Designing a minibinder for a Bacillaceae RNA polymerase sigma factor

The surface covered by the binder is a largely helical face of an RNA polymerase sigma factor from Bacillaceae, where aromatic and aliphatic side chains lie beside polar and acidic ones. A minibinder of 93 residues meets it with helices 1 and 4. All structures and binding effects here are computed predictions, and none was measured experimentally.

Target sequence: MDDKDLIKSAKRGDSLAFAMLFKEHYPFLVKYLIKITMNPDIAEDLAQETMMKSIEKIKLYNGKSKFSSWLITIATNLYIDNLRRKKREQNYQLQEQALRKMKWQFESRTEEWNDVMVALGMLSNEIRIPIVLKHYYGYSYEEIADMLQIALGTVKSRIHNGIQSVRKELKSDEEKQANSTKKQTRT

Starting binder sequence: PSPAEQLYAVALRMLKVVSPGETSERMWRLYQEAVATKDEEERRAKLREALRLAREALEEAEAEIAAGDRSSRTRQRRRILKLQVRLAEKILA

Co-folded model of the target and the binder:
Amino acid sequence: MDDKDLIKSAKRGDSLAFAMLFKEHYPFLVKYLIKITMNPDIAEDLAQETMMKSIEKIKLYNGKSKFSSWLITIATNLYIDNLRRKKREQNYQLQEQALRKMKWQFESRTEEWNDVMVALGMLSNEIRIPIVLKHYYGYSYEEIADMLQIALGTVKSRIHNGIQSVRKELKSDEEKQANSTKKQTRT
Amino acid sequence: PSPAEQLYAVALRMLKVVSPGETSERMWRLYQEAVATKDEEERRAKLREALRLAREALEEAEAEIAAGDRSSRTRQRRRILKLQVRLAEKILA
């Protein structure tokens, strides 16, 4: 069944139409949220909140973007709102994220949770989110700027800086592998 | 109804699509009975029973996956049941 027909029915309150839409889009939404949060449990909670919010807001969906893009916008804004409320805790979590990046890498090695994903985990949320939107999901700079409510130049600079940080991290990992060490040095 | 209660109903319909059968039908009937009653204690009792069924089905799906079932259907059923359990716990809290 086409998404357009399901969305029309969902706008009328049809819970079966919502169920069919969410069954199709839920795995995609969770995979996106894992990449931006670097935490599968937070990603599942945000996916749940995103679905609840989309039920509340379905009549505002105008069809100018894909339904998946509309869900991603809701999810991203929910995550950003959470980050803003916890701004003081972010300083402590940045230290925890650095310690946990290597553990996260080992736990997620089977689905391209590899050196690239480790490098993404080292970025701040403000840098990681635009990179994921651009490079994994194909959004334009303009679309990202509108979605995140930030200036176009800020989007471009965050993506540029983030890519350079990822390149540095991948180069460092190559140097470690060239030294042929198998020991884990973790803190 | 709250957004959590609305999504709960949606999750039940998702389960009926992915895993039609006795368990999803029993959970759906319990939900309908809970919605139909004006007695808050009875409503909560019906939702608690549906939660028990969801937890049992979730354990079964997890056991199937641990035993080697890699089918998309079983993974999807597990995911929906986890959602169902979380929503029921939120509503009943």

1. What does V10Y/L83Q do to the starting design? Binder V10, on helix 1, rests against target S15, F18, A19 and F22, while binder L83, on helix 4, meets target Q48 and M51. This candidate is predicted to bind far worse and is dropped. No reliable pose emerges. Tyrosine may crowd the first site and glutamine may be too polar for the second, but their effects cannot be separated.

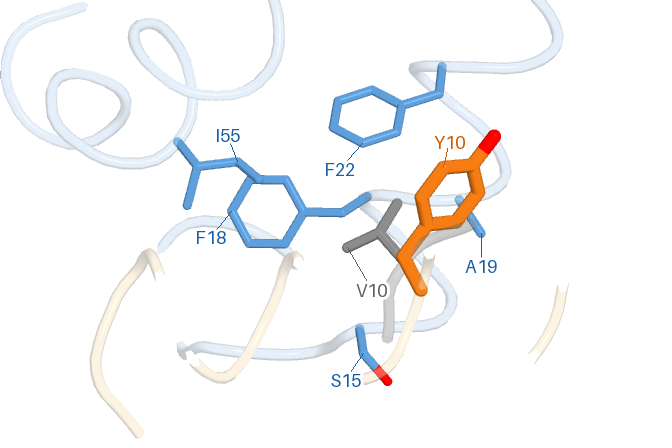
V10Y is shown with the old side chain in gray, the new one in orange and target S15, F18, A19, F22 and I55 in blue. Only one of the repeated predictions is pictured each time, with dashes for its possible hydrogen bonds; the text counts only contacts that most of the models share.

2. Binder L7, on helix 1, lies among target F22, M51, M52 and I55. How does L7Y fare there? It is predicted to bind worse, so leucine stays. The complex cannot be modelled with confidence, though a rigid ring with a polar tip plausibly fits this hydrophobic space poorly.

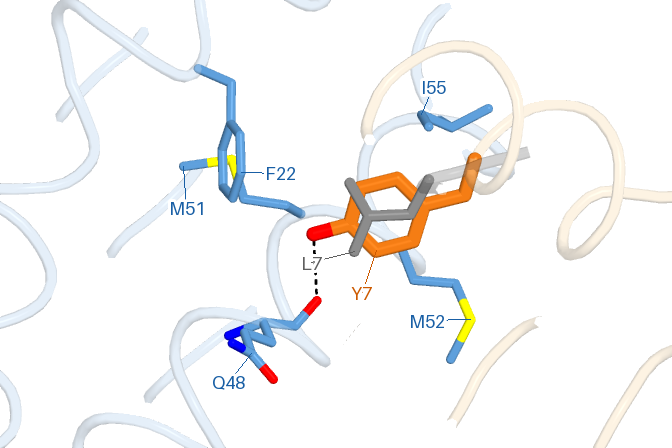
L7Y is shown with target F22, Q48, M51, M52 and I55.

3. What about P3L, near the start of helix 1, where the binder's proline touches target M52 and E56? The candidate is predicted to bind worse and is set aside. Its placement is uncertain, so contacts offer no explanation. Proline often suits the first turn of a helix, which may matter here.

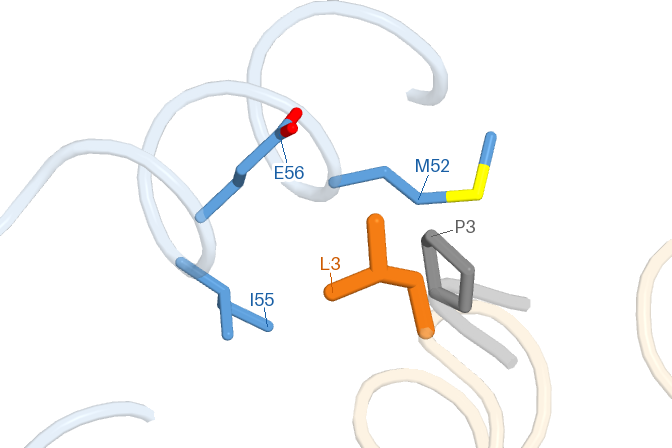
P3L appears beside target M52, I55 and E56.

4. On helix 4, binder R86 forms a salt bridge with target D45. Does R86K make a difference? Predicted binding is about the same, and arginine is retained. Lysine keeps the bridge and adds a hydrogen bond to target Q48, suggesting that either positive side chain serves.

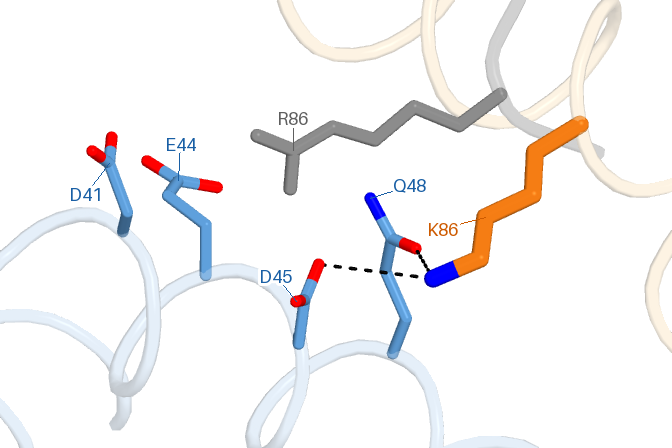
R86K is drawn with target D41, E44, D45 and Q48.

5. And if R86F puts an aromatic ring in place of that same partner of target D45? This replacement is predicted to bind worse and is not kept. There is no dependable pose to inspect, but the contrast with lysine points to a need for positive charge near this acidic patch.

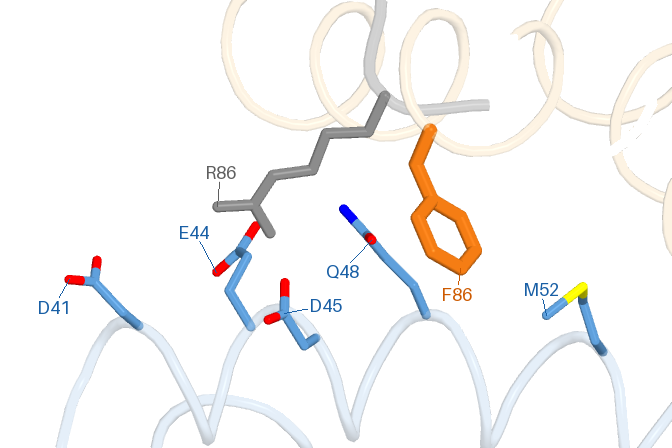
R86F is drawn with target D41, E44, D45, Q48 and M52.

6. Also on helix 4, binder Q76 grazes target K23, and binder R79 leans on target Y26. What follows from Q76E/R79M? The pair is predicted to bind better and becomes the best design so far. Methionine reaches target Y26, P27 and V30, glutamate still only grazes target K23, and binder R78 gains a salt bridge to target E44. A flexible nonpolar chain probably suits that hydrophobic patch, although either replacement could contribute.

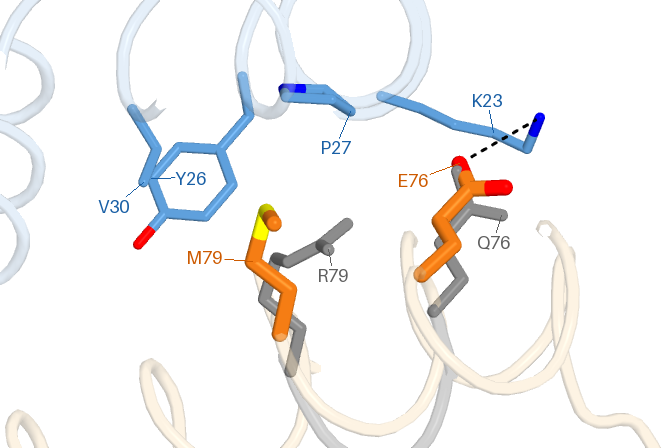
Q76E/R79M is shown with target K23, Y26, P27 and V30.

7. Binder L87, farther along helix 4, sits against target Q48. What happens with L87F? The candidate is predicted to bind worse than the best design so far and is discarded. The ring meets target M52, and binder R86 picks up packing and a hydrogen bond with target Q48. However, binder V18 loses target K23 and binder M79 loses target P27, so accommodating the ring may shift the binder.

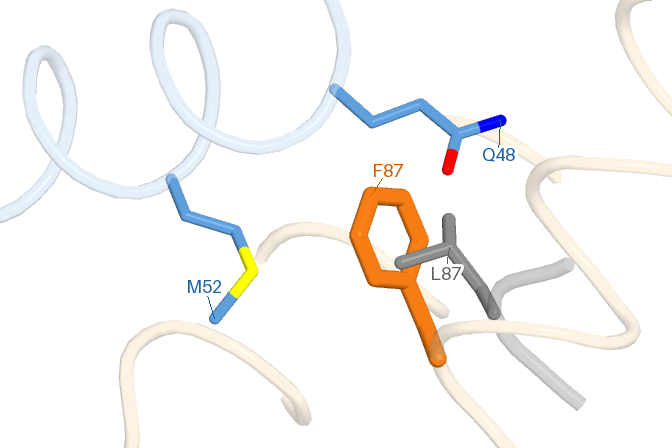
L87F appears with target Q48 and M52.

8. How does the design respond to L83G, which removes the binder side chain lying on target Q48 and M51? It is predicted to bind worse, and leucine remains. Glycine hardly reaches target Q48, while binder L7 and M79 lose target F22 and P27, respectively. Glycine probably leaves a gap and may also loosen the helix.

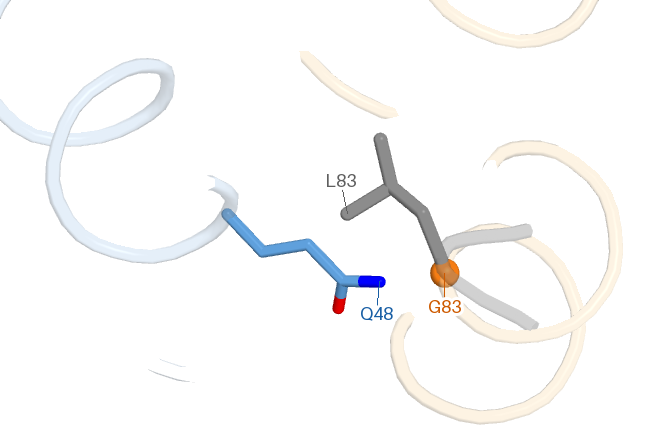
L83G is shown with target Q48, the old binder laid onto the new pose.

9. What if L87P replaces the binder's other leucine against target Q48? Predicted binding is essentially unchanged, and the replacement is not adopted. Proline makes little contact, but binder K82 and R86 engage target Q48, and binder L83 gains target Y26. Binder L7 loses target F22. These shifts may balance out, making leucine at position 87 dispensable.

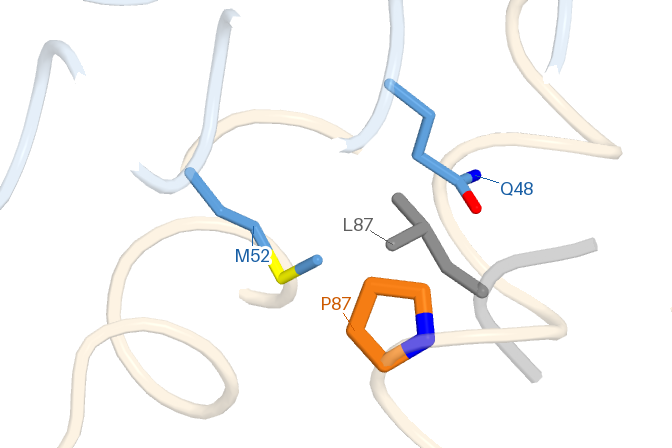
L87P appears with target Q48 and M52.

10. Back on helix 1, binder V17 touches target K23. What is the effect of V17M? This candidate is predicted to bind better and is carried forward alongside Q76E/R79M. Methionine keeps target K23 and adds target A19 and M20. Its longer chain likely buries nonpolar surface beyond valine's reach.

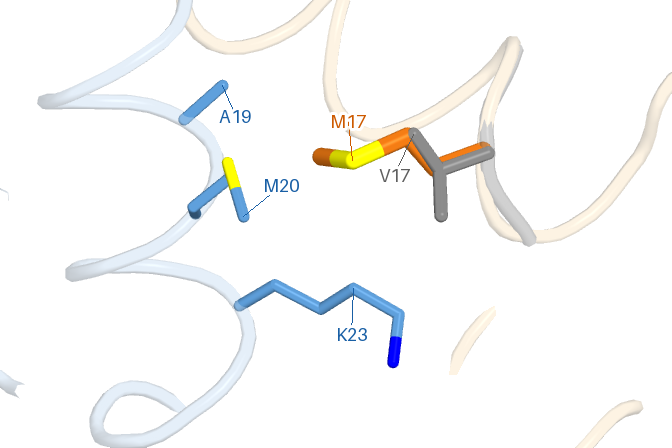
V17M is drawn with target A19, M20 and K23.

11. Binder V10 nestles among target S15, F18, A19 and F22, while binder K82, on helix 4, bridges to target D41 and E44. Where does V10F/K82R lead? It is predicted to bind far worse and is dropped, with no trustworthy pose. Since arginine preserves the charge and both candidates with a ring at position 10 fare badly, crowding there is the likelier cause, though neither isolates it.

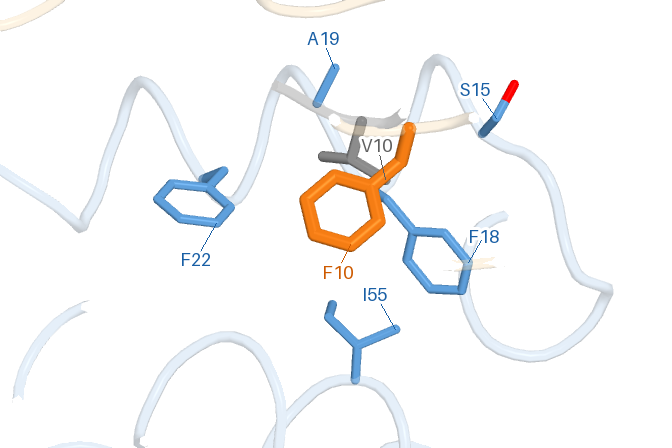
V10F is shown with target S15, F18, A19, F22 and I55.

12. On helix 1, binder R13 lies along target S15 and L16, hydrogen bonding to the serine, and binder M17 covers target A19, M20 and K23. How does R13F/M17F compare? The pair is predicted to bind worse and is left behind. Binder F13 keeps the packing without the hydrogen bond, and binder F17 retains only target K23. Either loss could account for the result.

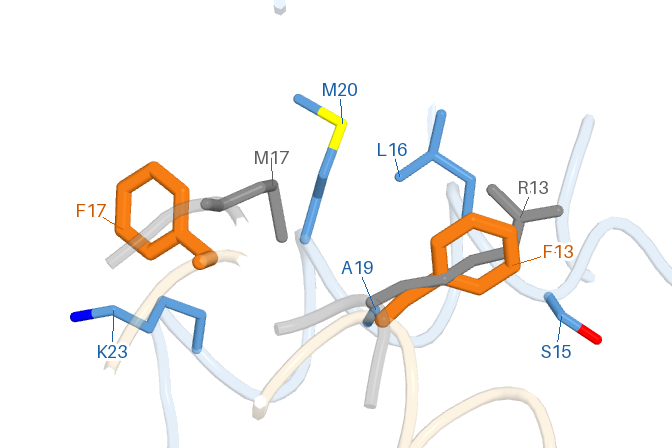
R13F/M17F is shown with target S15, L16, A19, M20 and K23.

13. What comes of M14F/R86E? Binder M14, on helix 1, contacts target A19 and F22, and binder R86 now bridges to target E44 and D45. The candidate is predicted to bind worse, so neither replacement stays. Phenylalanine meets target F22 and K23, while glutamate loses both bridges and only brushes target Q48. Despite some gains on helix 4, binder Q6 loses target I55, and binder L7 and V10 lose target F22. Charge repulsion and displacement of helix 1 are both plausible causes.

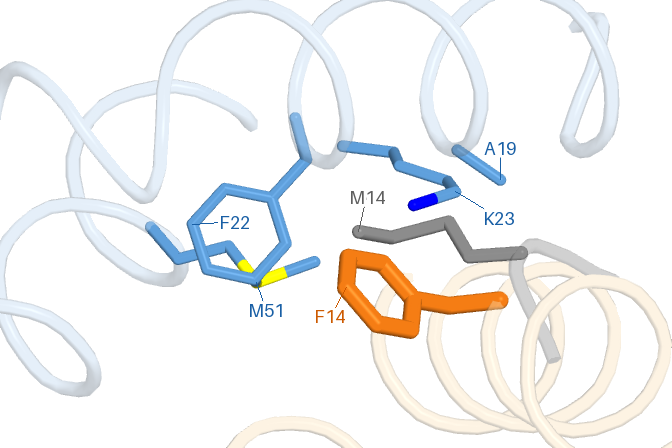
M14F appears with target A19, F22, K23 and M51.

14. With binder R13 on target S15 and L16, and binder M17 on target A19, M20 and K23, what does R13E/M17H bring? It is predicted to bind far worse and is rejected. Glutamate merely skims target S15, L16 and A19, and histidine scarcely meets target L16. These shorter, polar side chains seem unable to hold this end of helix 1 against the target.

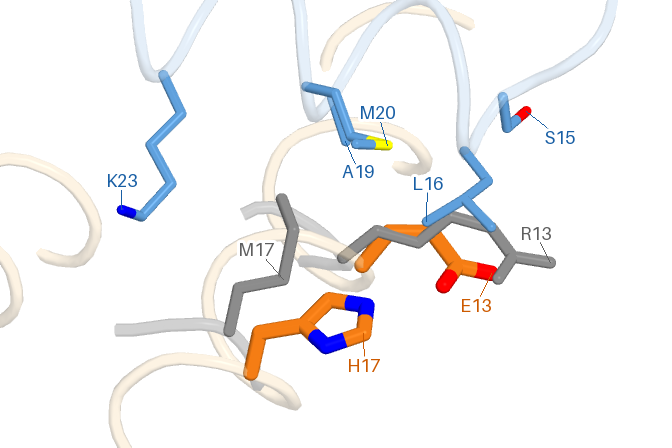
R13E/M17H is drawn with target S15, L16, A19, M20 and K23.

15. Binder L7 contacts target F22, M51, M52 and I55, whereas binder E89, on helix 4, has no lasting target contact. How does L7A/E89K turn out? It is predicted to bind better and becomes the best design so far. Alanine makes only glancing contacts, and lysine finds no steady partner. Binder V10 trades target F22 for M51, and binder M14 and L83 both gain target Y26. A smaller residue at position 7 may let the helices settle differently, consistent with the result for tyrosine, but the charge reversal could also help near an acidic surface.

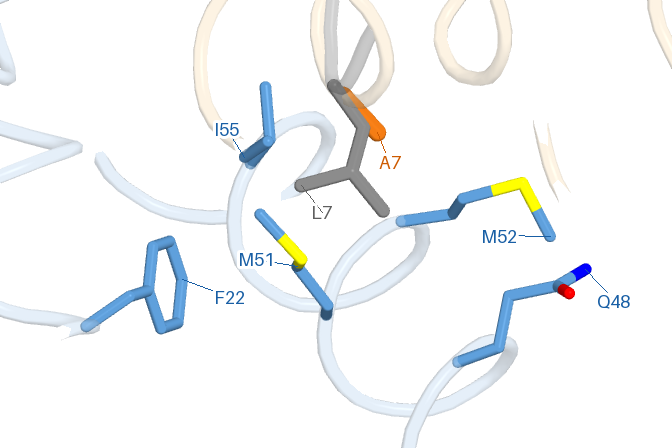
L7A is shown with target F22, Q48, M51, M52 and I55.

16. Binder M79 covers target Y26, P27 and V30, and binder L83 spans target Y26, Q48 and M51. What does M79R/L83N do? This candidate is predicted to bind far worse and is not taken up. Arginine keeps only target Y26 and asparagine only target Q48, while binder V10, R13 and M14 also lose packing. Together, the polar replacements probably disrupt a hydrophobic cluster shared by both helices.

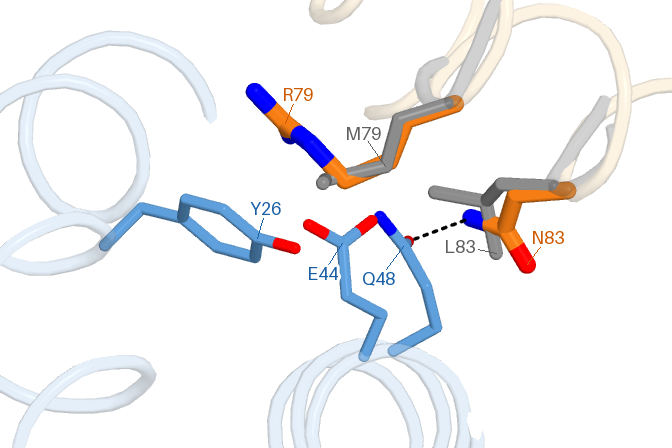
M79R/L83N is shown with target Y26, E44 and Q48, the old binder laid onto the new pose.

The best design overall is candidate 15, which carries L7A/V17M/Q76E/R79M/E89K. It is predicted to bind far better than the starting design, and its interface is modelled with confidence.

Final binder sequence: PSPAEQAYAVALRMLKMVSPGETSERMWRLYQEAVATKDEEERRAKLREALRLAREALEEAEAEIAAGDRSSRTRERRMILKLQVRLAKKILA

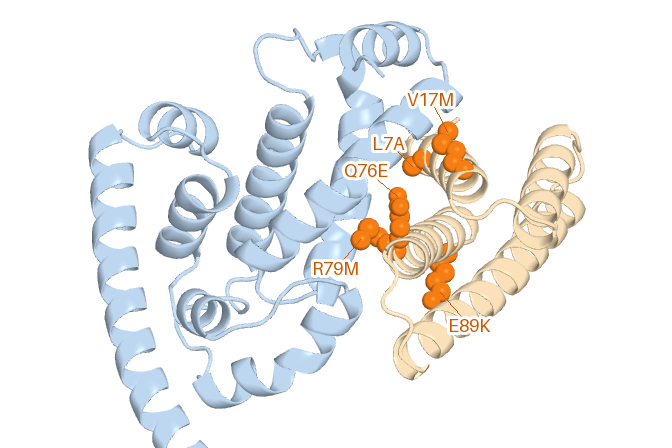
The whole final complex shows the target in pale blue and the binder in pale orange, with side chains that differ from the start as orange spheres.

What, then, does this target want from a binder? On helix 1, the predictions favor proline at position 3, compact nonpolar residues at 7 and 10, and flexible methionines at 14 and 17, which together cover target A19, M20, F22, K23 and Y26. Binder R13 adds packing and a hydrogen bond to target S15. Of the retained replacements, only V17M shows its predicted benefit in isolation.

On helix 4, the predictions favor nonpolar M79 and L83 around target Y26, with positive side chains at binder positions 78, 82 and 86 facing the acidic patch of target D41, E44 and D45. Binder E76 pairs with target K23 in the final model.

The predictions argue against aromatic rings at binder positions 7, 86 and 87, leucine at 3 and glycine at 83. Less directly, because the evidence comes from paired replacements, they discourage rings at 10, 13, 14 and 17, polar residues at 79 and 83, and negative charge at 13 or 86.